# Mutating a nanobody against a BrnT family toxin

The target was a BrnT family toxin from the Terrabacteria group: MGGVALVRLPVAYKWNRTYTLRMRIEWDQRKNRANVRKHQLDFADAWKVFLRPLLVALDERSGLEFPEDRLIGIGMLDETRNVVIVFTELNEDVIRVISLRKALAHERERYQEAFRDEFGSV

Starting nanobody (both chains numbered sequentially, not by an antibody scheme): QVQLQESGGGLVQPGGSLRLSCAASGFLSRFSVLSWVRQAPGEGREWVSDIPVPGGSTFYADSVKGRFTIARDNVKNTLYLLMDSLKSDDTAVYYCARGLVLLVGLIVVGPIHWGQGTQVTVSS

Here is the predicted structure of the unmutated complex.
Amino acid sequence: MGGVALVRLPVAYKWNRTYTLRMRIEWDQRKNRANVRKHQLDFADAWKVFLRPLLVALDERSGLEFPEDRLIGIGMLDETRNVVIVFTELNEDVIRVISLRKALAHERERYQEAFRDEFGSV
Amino acid sequence: QVQLQESGGGLVQPGGSLRLSCAASGFLSRFSVLSWVRQAPGEGREWVSDIPVPGGSTFYADSVKGRFTIARDNVKNTLYLLMDSLKSDDTAVYYCARGLVLLVGLIVVGPIHWGQGTQVTVSS
């Protein structure tokens, strides 16, 4: 059993569309305690990463080292902290957090490159 | 694991019609956007159309508006692209793709899952 956060937030994306989606975030509390010890970040705060632009890719070990699709996101925990989140989709409404750590320099560069021109002038 | 498999491509004459299908295995979360993306010979990938899994408006590239229709069968977990009034410029490999809708923000993260593609050739 782990912690659970229920989040109901508006959703928007770059095609100028907005949704209201419900979302449940859960985690294994033993893994969270290890994550806090190692990275000084708490999965209870992970919902904040989904409030901001998030660059996501499929973990290439999915279907090989583990049967589920695992997703690796580079995002922001707040206005200043660039982080990497590893998560999986358990069902239609539930995301499970697996890892949360500070982004490395090259990951921050990828993030800024991906979102540099979000509202760039022509 | 989400897997996507396209079918229904082929050779058609200008003005003809074709229906592409994309079978999805695994579940699709409410955070999913399903898309058709095409790649013509010697060109980059071009977004064609998308449909959000939770429902709402469908969207089309200007080059296909009024000619193509995206549809989804939730029961069969299948995505369709109905193509009418085909032109030679529509010749491409058509990919089915799945991306995520961010809960907040303006950015859809590009597709995470891709199908293998199905060839559409419009030739007289």

All structures and binding outcomes here were predicted by computer, not measured.

## Round 1

Binder phenylalanine 31 went to histidine and valine 109 to phenylalanine. Phe31, in CDR1, had rested on target Met23, Asp93 and Ile95, and Val109, in CDR3, on target Leu55 and Val56.

The predicted verdict was an impaired binder. No reliable pose emerged, so lost hydrophobic packing at 31 and crowding at 109 were only possibilities. The starting design remained the template.

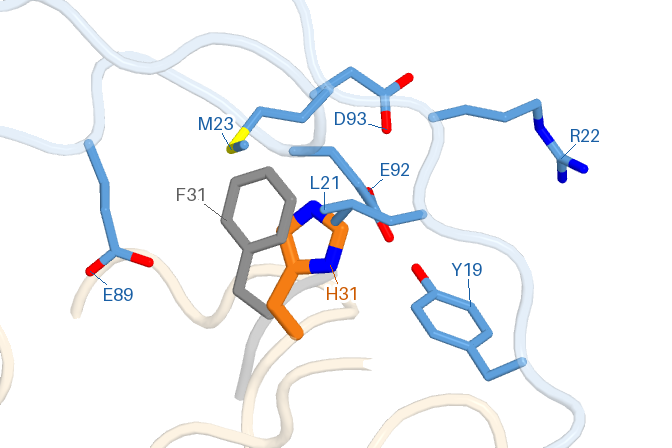
Phenylalanine 31 to histidine near target Met23 and Asp93, with the old side chain gray, the new one orange and target residues blue. The close-ups each come from a single predicted structure, whose polar contacts are dashed; only those that persist from model to model count as bonds in the text.

## Round 2

The mutation was serine 29 to glycine, in CDR1. The serine had hydrogen-bonded to target Glu89 and touched Glu92.

With glycine, predicted binding weakened, and the template stayed. The variant could not be placed confidently, but losing the hydroxyl and loosening the loop were both plausible costs.

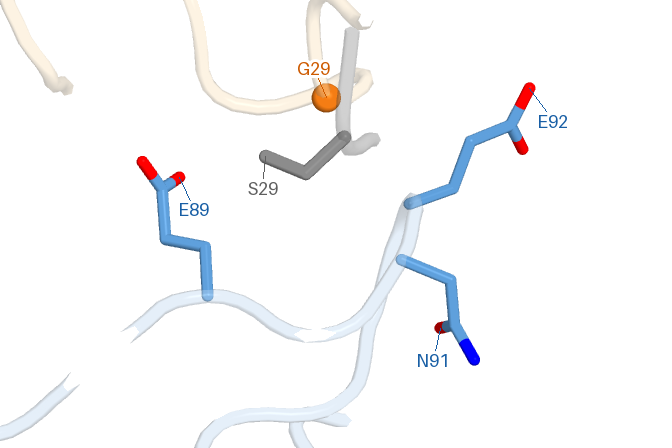
Serine 29 to glycine beside target Glu89 and Glu92.

## Round 3

In CDR3, valine 108 went to isoleucine. The valine had only grazed target Tyr13.

Modelled affinity seemed about the same as the template's, and the mutation was not kept. Ile108 reached target Val56, and binder Leu102 met target Phe50, but this extra packing apparently added little.

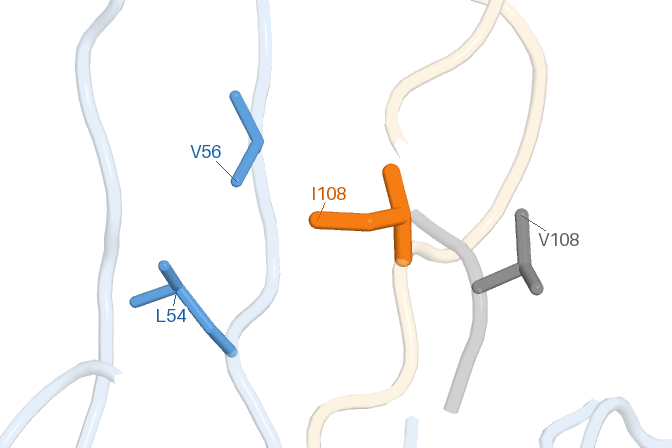
Valine 108 to isoleucine near target Leu54 and Val56, with the old binder laid onto the new pose.

## Round 4

In CDR1, phenylalanine 27 went to histidine. Its ring had lain across target Glu89, Leu90 and Asn91.

The computed verdict was a poorer binder, leaving the template unchanged. There was no dependable pose to inspect, though a more polar ring may have suited the surface around target Leu90 less well.

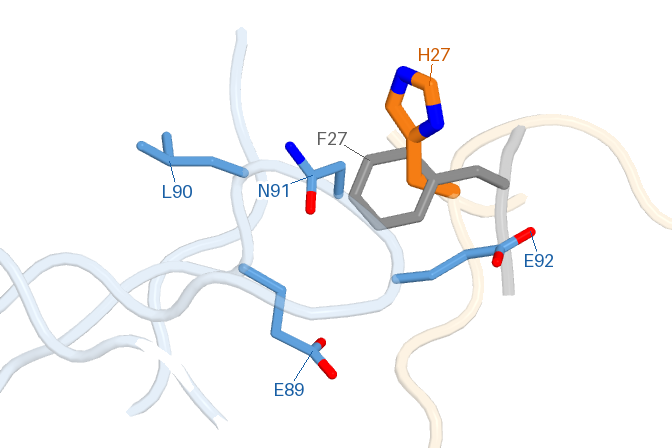
Phenylalanine 27 to histidine by target Glu89, Leu90 and Asn91.

## Round 5

Binder phenylalanine 31 went to tryptophan, replacing the ring that sat on target Met23, Asp93 and Ile95.

With tryptophan, predicted binding improved, and this became the template. Trp31 kept those contacts, added target Leu21, Glu89 and Glu92, and hydrogen-bonded to Glu89. The indole probably suited this mixed patch by offering both a broad nonpolar face and an NH donor. Histidine can also donate, but covers much less surface.

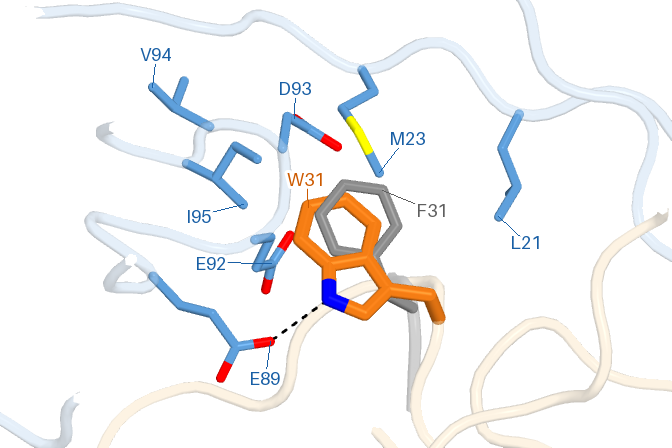
Phenylalanine 31 to tryptophan among target Leu21, Met23, Glu89 and Ile95.

## Round 6

This round paired glycine 55 to aspartate in CDR2 with isoleucine 107 to proline in CDR3. Gly55 had scarcely reached target Tyr19. Ile107 had leaned on target Phe115 and Glu118 and shared a backbone hydrogen bond with target Leu54.

Computed affinity appeared higher, so both mutations entered the template. Asp55 lay against target Arg17 and Tyr19 and formed a salt bridge with the arginine, while Pro107 only brushed target Phe115 and Glu118. The new charge pair or a stiffer CDR3 could have helped, but neither was tested alone.

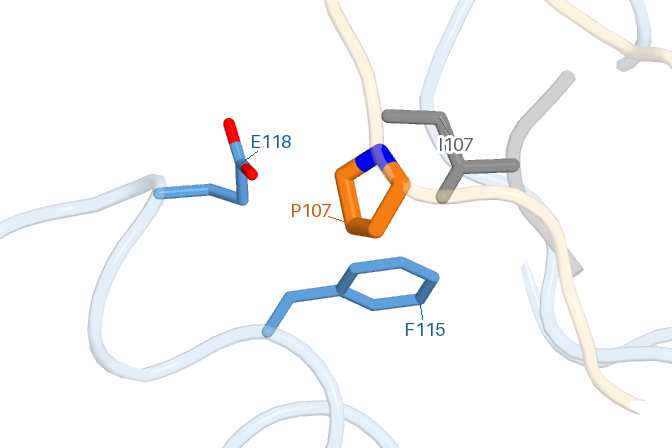
Isoleucine 107 to proline near target Phe115 and Glu118, with the old binder laid onto the new pose.

## Round 7

Binder phenylalanine 27 went to isoleucine and glycine 105 to serine. Phe27 had covered target Glu89 through Glu92, while Gly105 had skimmed target Ala12 and Glu118.

The prediction was an equivalent binder, and the template stood. Ile27 retained target Leu90 and Asn91, and Ser105 made marginal contact with target Lys14. Set beside the histidine result, this suggested that hydrophobicity mattered more than aromaticity at 27.

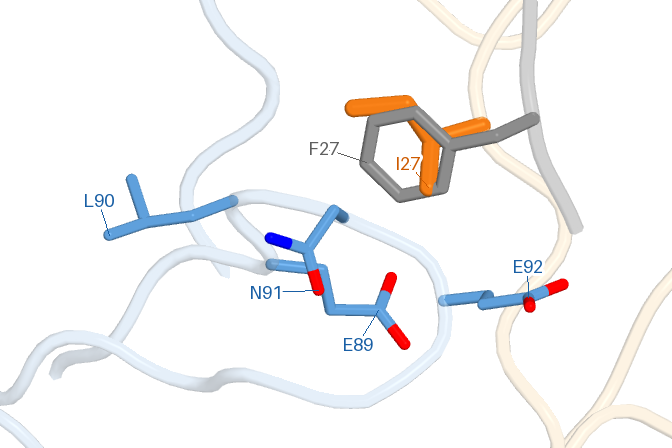
Phenylalanine 27 to isoleucine beside target Leu90 and Asn91.

## Round 8

The binder mutations were phenylalanine 27 to arginine and arginine 98 to tyrosine. Phe27 had spanned target Glu89 through Glu92, and Arg98, in CDR3, had formed a salt bridge with that same Glu89.

With this pair, predicted binding weakened sharply, and both were dropped. No trustworthy pose resulted. Tyrosine could not supply the salt bridge, and arginine put a charge in place of a hydrophobic ring, so either may have contributed.

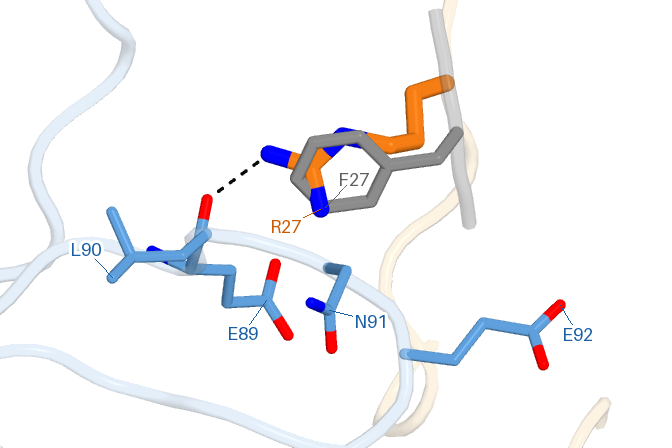
Phenylalanine 27 to arginine near target Glu89 through Glu92.

## Round 9

Binder serine 29 went to arginine and valine 101 to methionine. Ser29 had hydrogen-bonded to target Glu89, and Val101, in CDR3, had touched target Val11 and Tyr13.

Modelled affinity looked far lower than the template's, so neither was kept. Arg29 bonded to the backbone of target Glu89 and touched Glu92, while Met101 met target Tyr13 and Tyr19. Binder Phe27 lost target Glu89 and Leu90, hinting that arginine crowded its neighbour, although methionine could have shared the blame.

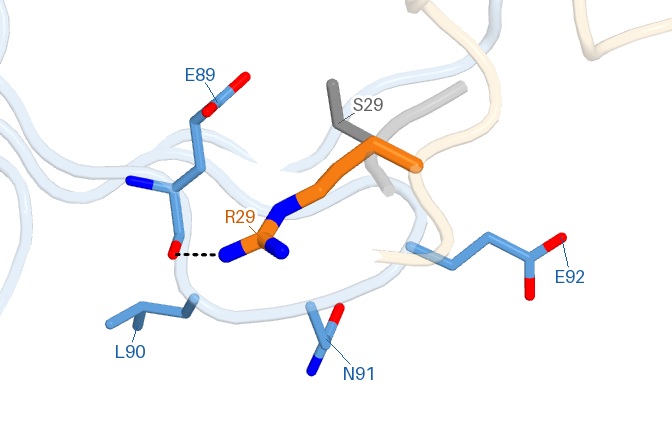
Serine 29 to arginine by target Glu89, Leu90 and Glu92.

## Round 10

In CDR1, arginine 30 went to aspartate. Arg30 had made a backbone hydrogen bond with target Glu92 and a salt bridge with target Asp93.

The computed verdict was a severely impaired binder, and the template kept its arginine. The pose was too uncertain to read, but repulsion between aspartate and the target's acidic loop was a likely cause.

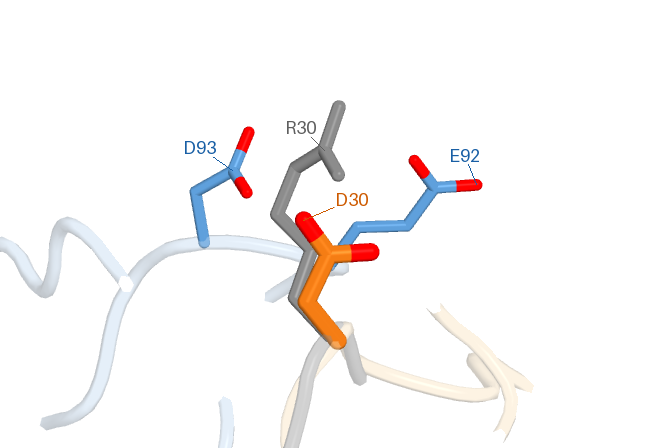
Arginine 30 to aspartate near target Glu92 and Asp93, with the variant laid onto the earlier design's pose.

## Round 11

In CDR2, aspartate 55 went to leucine and serine 57 to glutamine. Asp55 had paired with target Arg17 and touched Tyr19, and Ser57 had hydrogen-bonded to target Asn16.

With both mutations, predicted binding held steady, and the template was retained. Leu55 settled against target Trp15 and Tyr19, and Gln57 also reached that tryptophan. New packing may have offset the lost polar contacts.

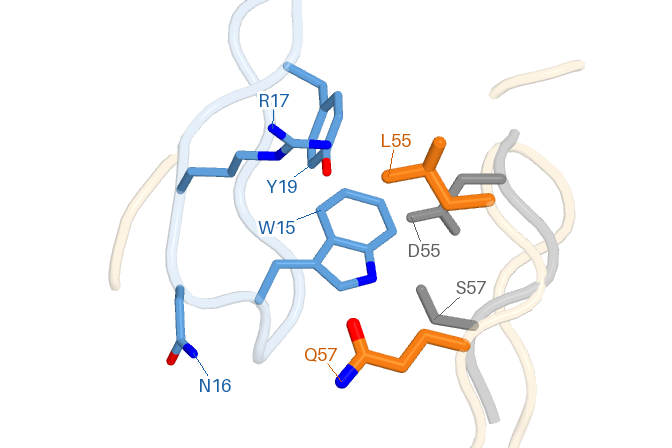
Aspartate 55 to leucine and serine 57 to glutamine among target Trp15, Asn16, Arg17 and Tyr19.

## Round 12

Binder arginine 30 went to tyrosine and valine 104 to isoleucine. Arg30 had engaged target Glu92 and Asp93, and Val104 had touched target Pro10.

Expected affinity came out lower, and the pair was discarded. Tyr30 kept the backbone bond and lay against both acids, while Ile104 shifted to target Pro53. Losing the salt bridge plausibly hurt, with neutral tyrosine avoiding the repulsion suspected for aspartate, though the effect of Ile104 was not separated.

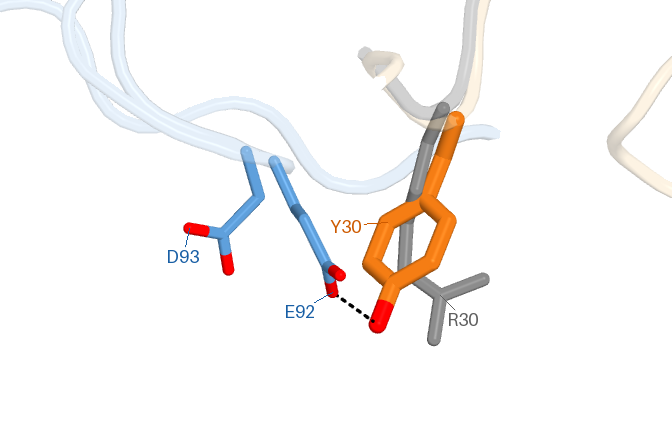
Arginine 30 to tyrosine beside target Glu92 and Asp93.

## Round 13

In CDR3, valine 101 went to leucine and leucine 103 to serine. Val101 had contacted target Val11 and Tyr13, and Leu103 had rested on target Arg52 and Pro53.

The predicted verdict was an improved binder, which became the template. Leu101 kept valine's partners and added target Tyr19 and Leu21, while Ser103 hydrogen-bonded to the backbone of target Leu54. Leucine may have filled the hydrophobic patch better than short valine or flexible methionine, but the serine's bond could equally have mattered.

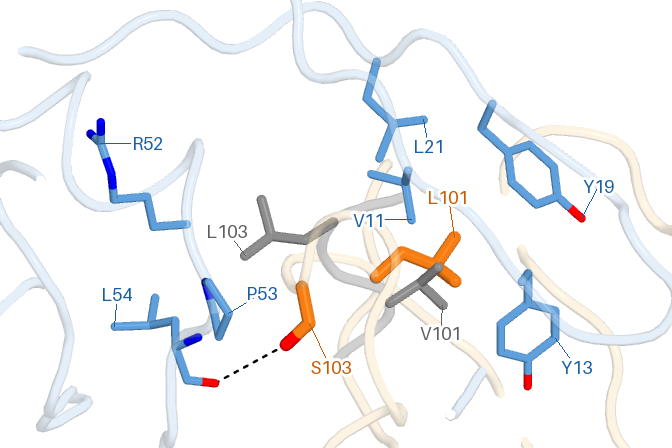
Valine 101 to leucine and leucine 103 to serine with target Tyr13, Tyr19, Leu21 and Leu54.

## Round 14

Binder aspartate 55 went to phenylalanine and arginine 98 to lysine. Asp55 had formed a salt bridge with target Arg17 and a hydrogen bond with Tyr19, and Arg98 had paired with target Glu89.

With these mutations, modelled binding weakened, so the template stayed. Lys98 preserved its salt bridge, while Phe55 traded both polar links for packing against target Val11, Trp15, Tyr19 and Leu21. Binder Pro52 and Pro54 lost target Tyr19. Since leucine had been tolerated at 55, the ring's bulk or lysine's different geometry seemed likelier causes than lost charge alone.

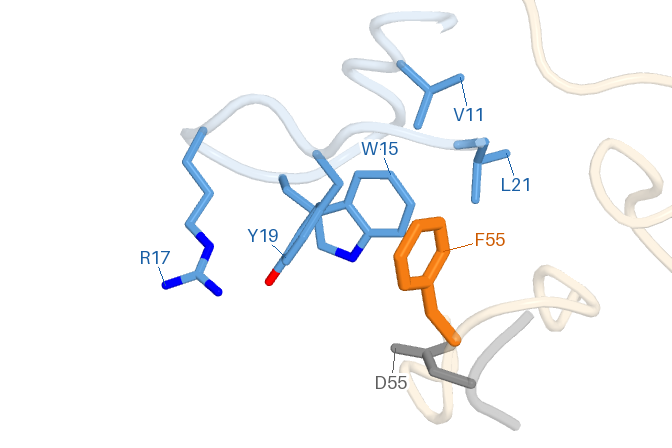
Aspartate 55 to phenylalanine among target Trp15, Arg17 and Tyr19.

## Round 15

Binder serine 29 and leucine 101 both went to threonine. Ser29 had bonded to target Glu89 and touched Glu92, and Leu101 had nestled among target Val11, Tyr13, Tyr19 and Leu21.

Predicted affinity appeared lower, and neither mutation was kept. Thr29 preserved the hydrogen bond, whereas Thr101 hardly reached leucine's partners. Poorer hydrophobic packing at 101 was therefore the likelier explanation, although it was not isolated.

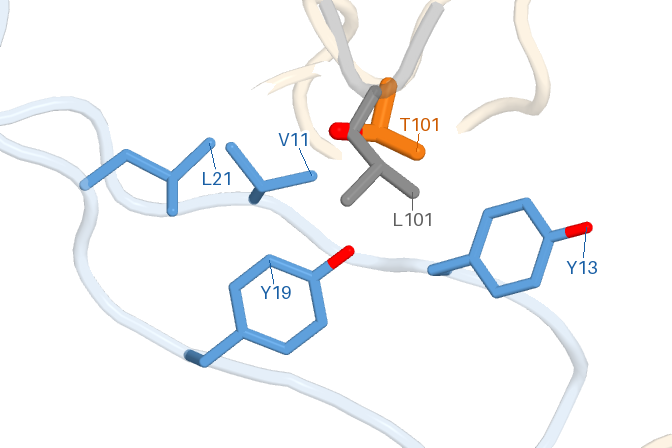
Leucine 101 to threonine among target Val11, Tyr13, Tyr19 and Leu21.

## The resulting design and the target's preferences

The best design came from round 13, with predicted binding far better than the start's. It carried the new residues Trp31, Asp55, Leu101, Ser103 and Pro107: QVQLQESGGGLVQPGGSLRLSCAASGFLSRWSVLSWVRQAPGEGREWVSDIPVPDGSTFYADSVKGRFTIARDNVKNTLYLLMDSLKSDDTAVYYCARGLLLSVGLPVVGPIHWGQGTQVTVSS

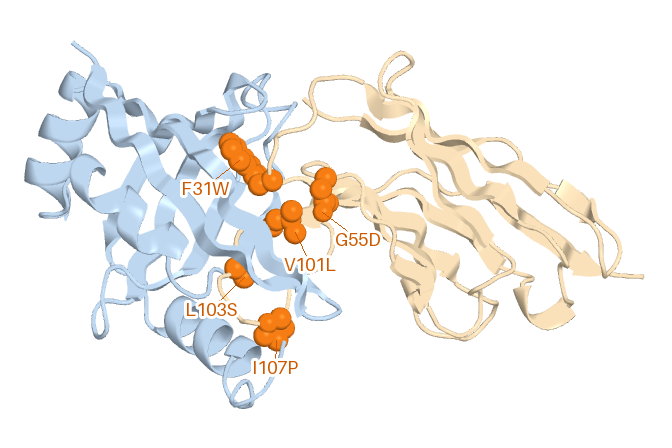
The whole final complex, with the target pale blue, the binder pale orange and side chains that differ from the start as orange spheres.

Along the target's acidic stretch from Glu89 to Asp93, the predictions favored a binder with a hydrophobic residue at 27, a small hydroxyl at 29, arginine at 30 and tryptophan at 31. Single mutations supported each of these. Binder Arg98 also paired with target Glu89, but was only ever changed alongside another residue.

Elsewhere, on the evidence of paired mutations, they favored leucine at 101 against the patch around target Tyr13 and Tyr19, serine at 103 bonding to the target backbone, and proline at 107. Aspartate at 55 suited target Arg17, though leucine with glutamine at 57 did about as well.

The predictions argued most clearly against an acid at 30, glycine at 29 and polar residues at 27, and more tentatively against bulky side chains at 29 or 55 and a short polar one at 101.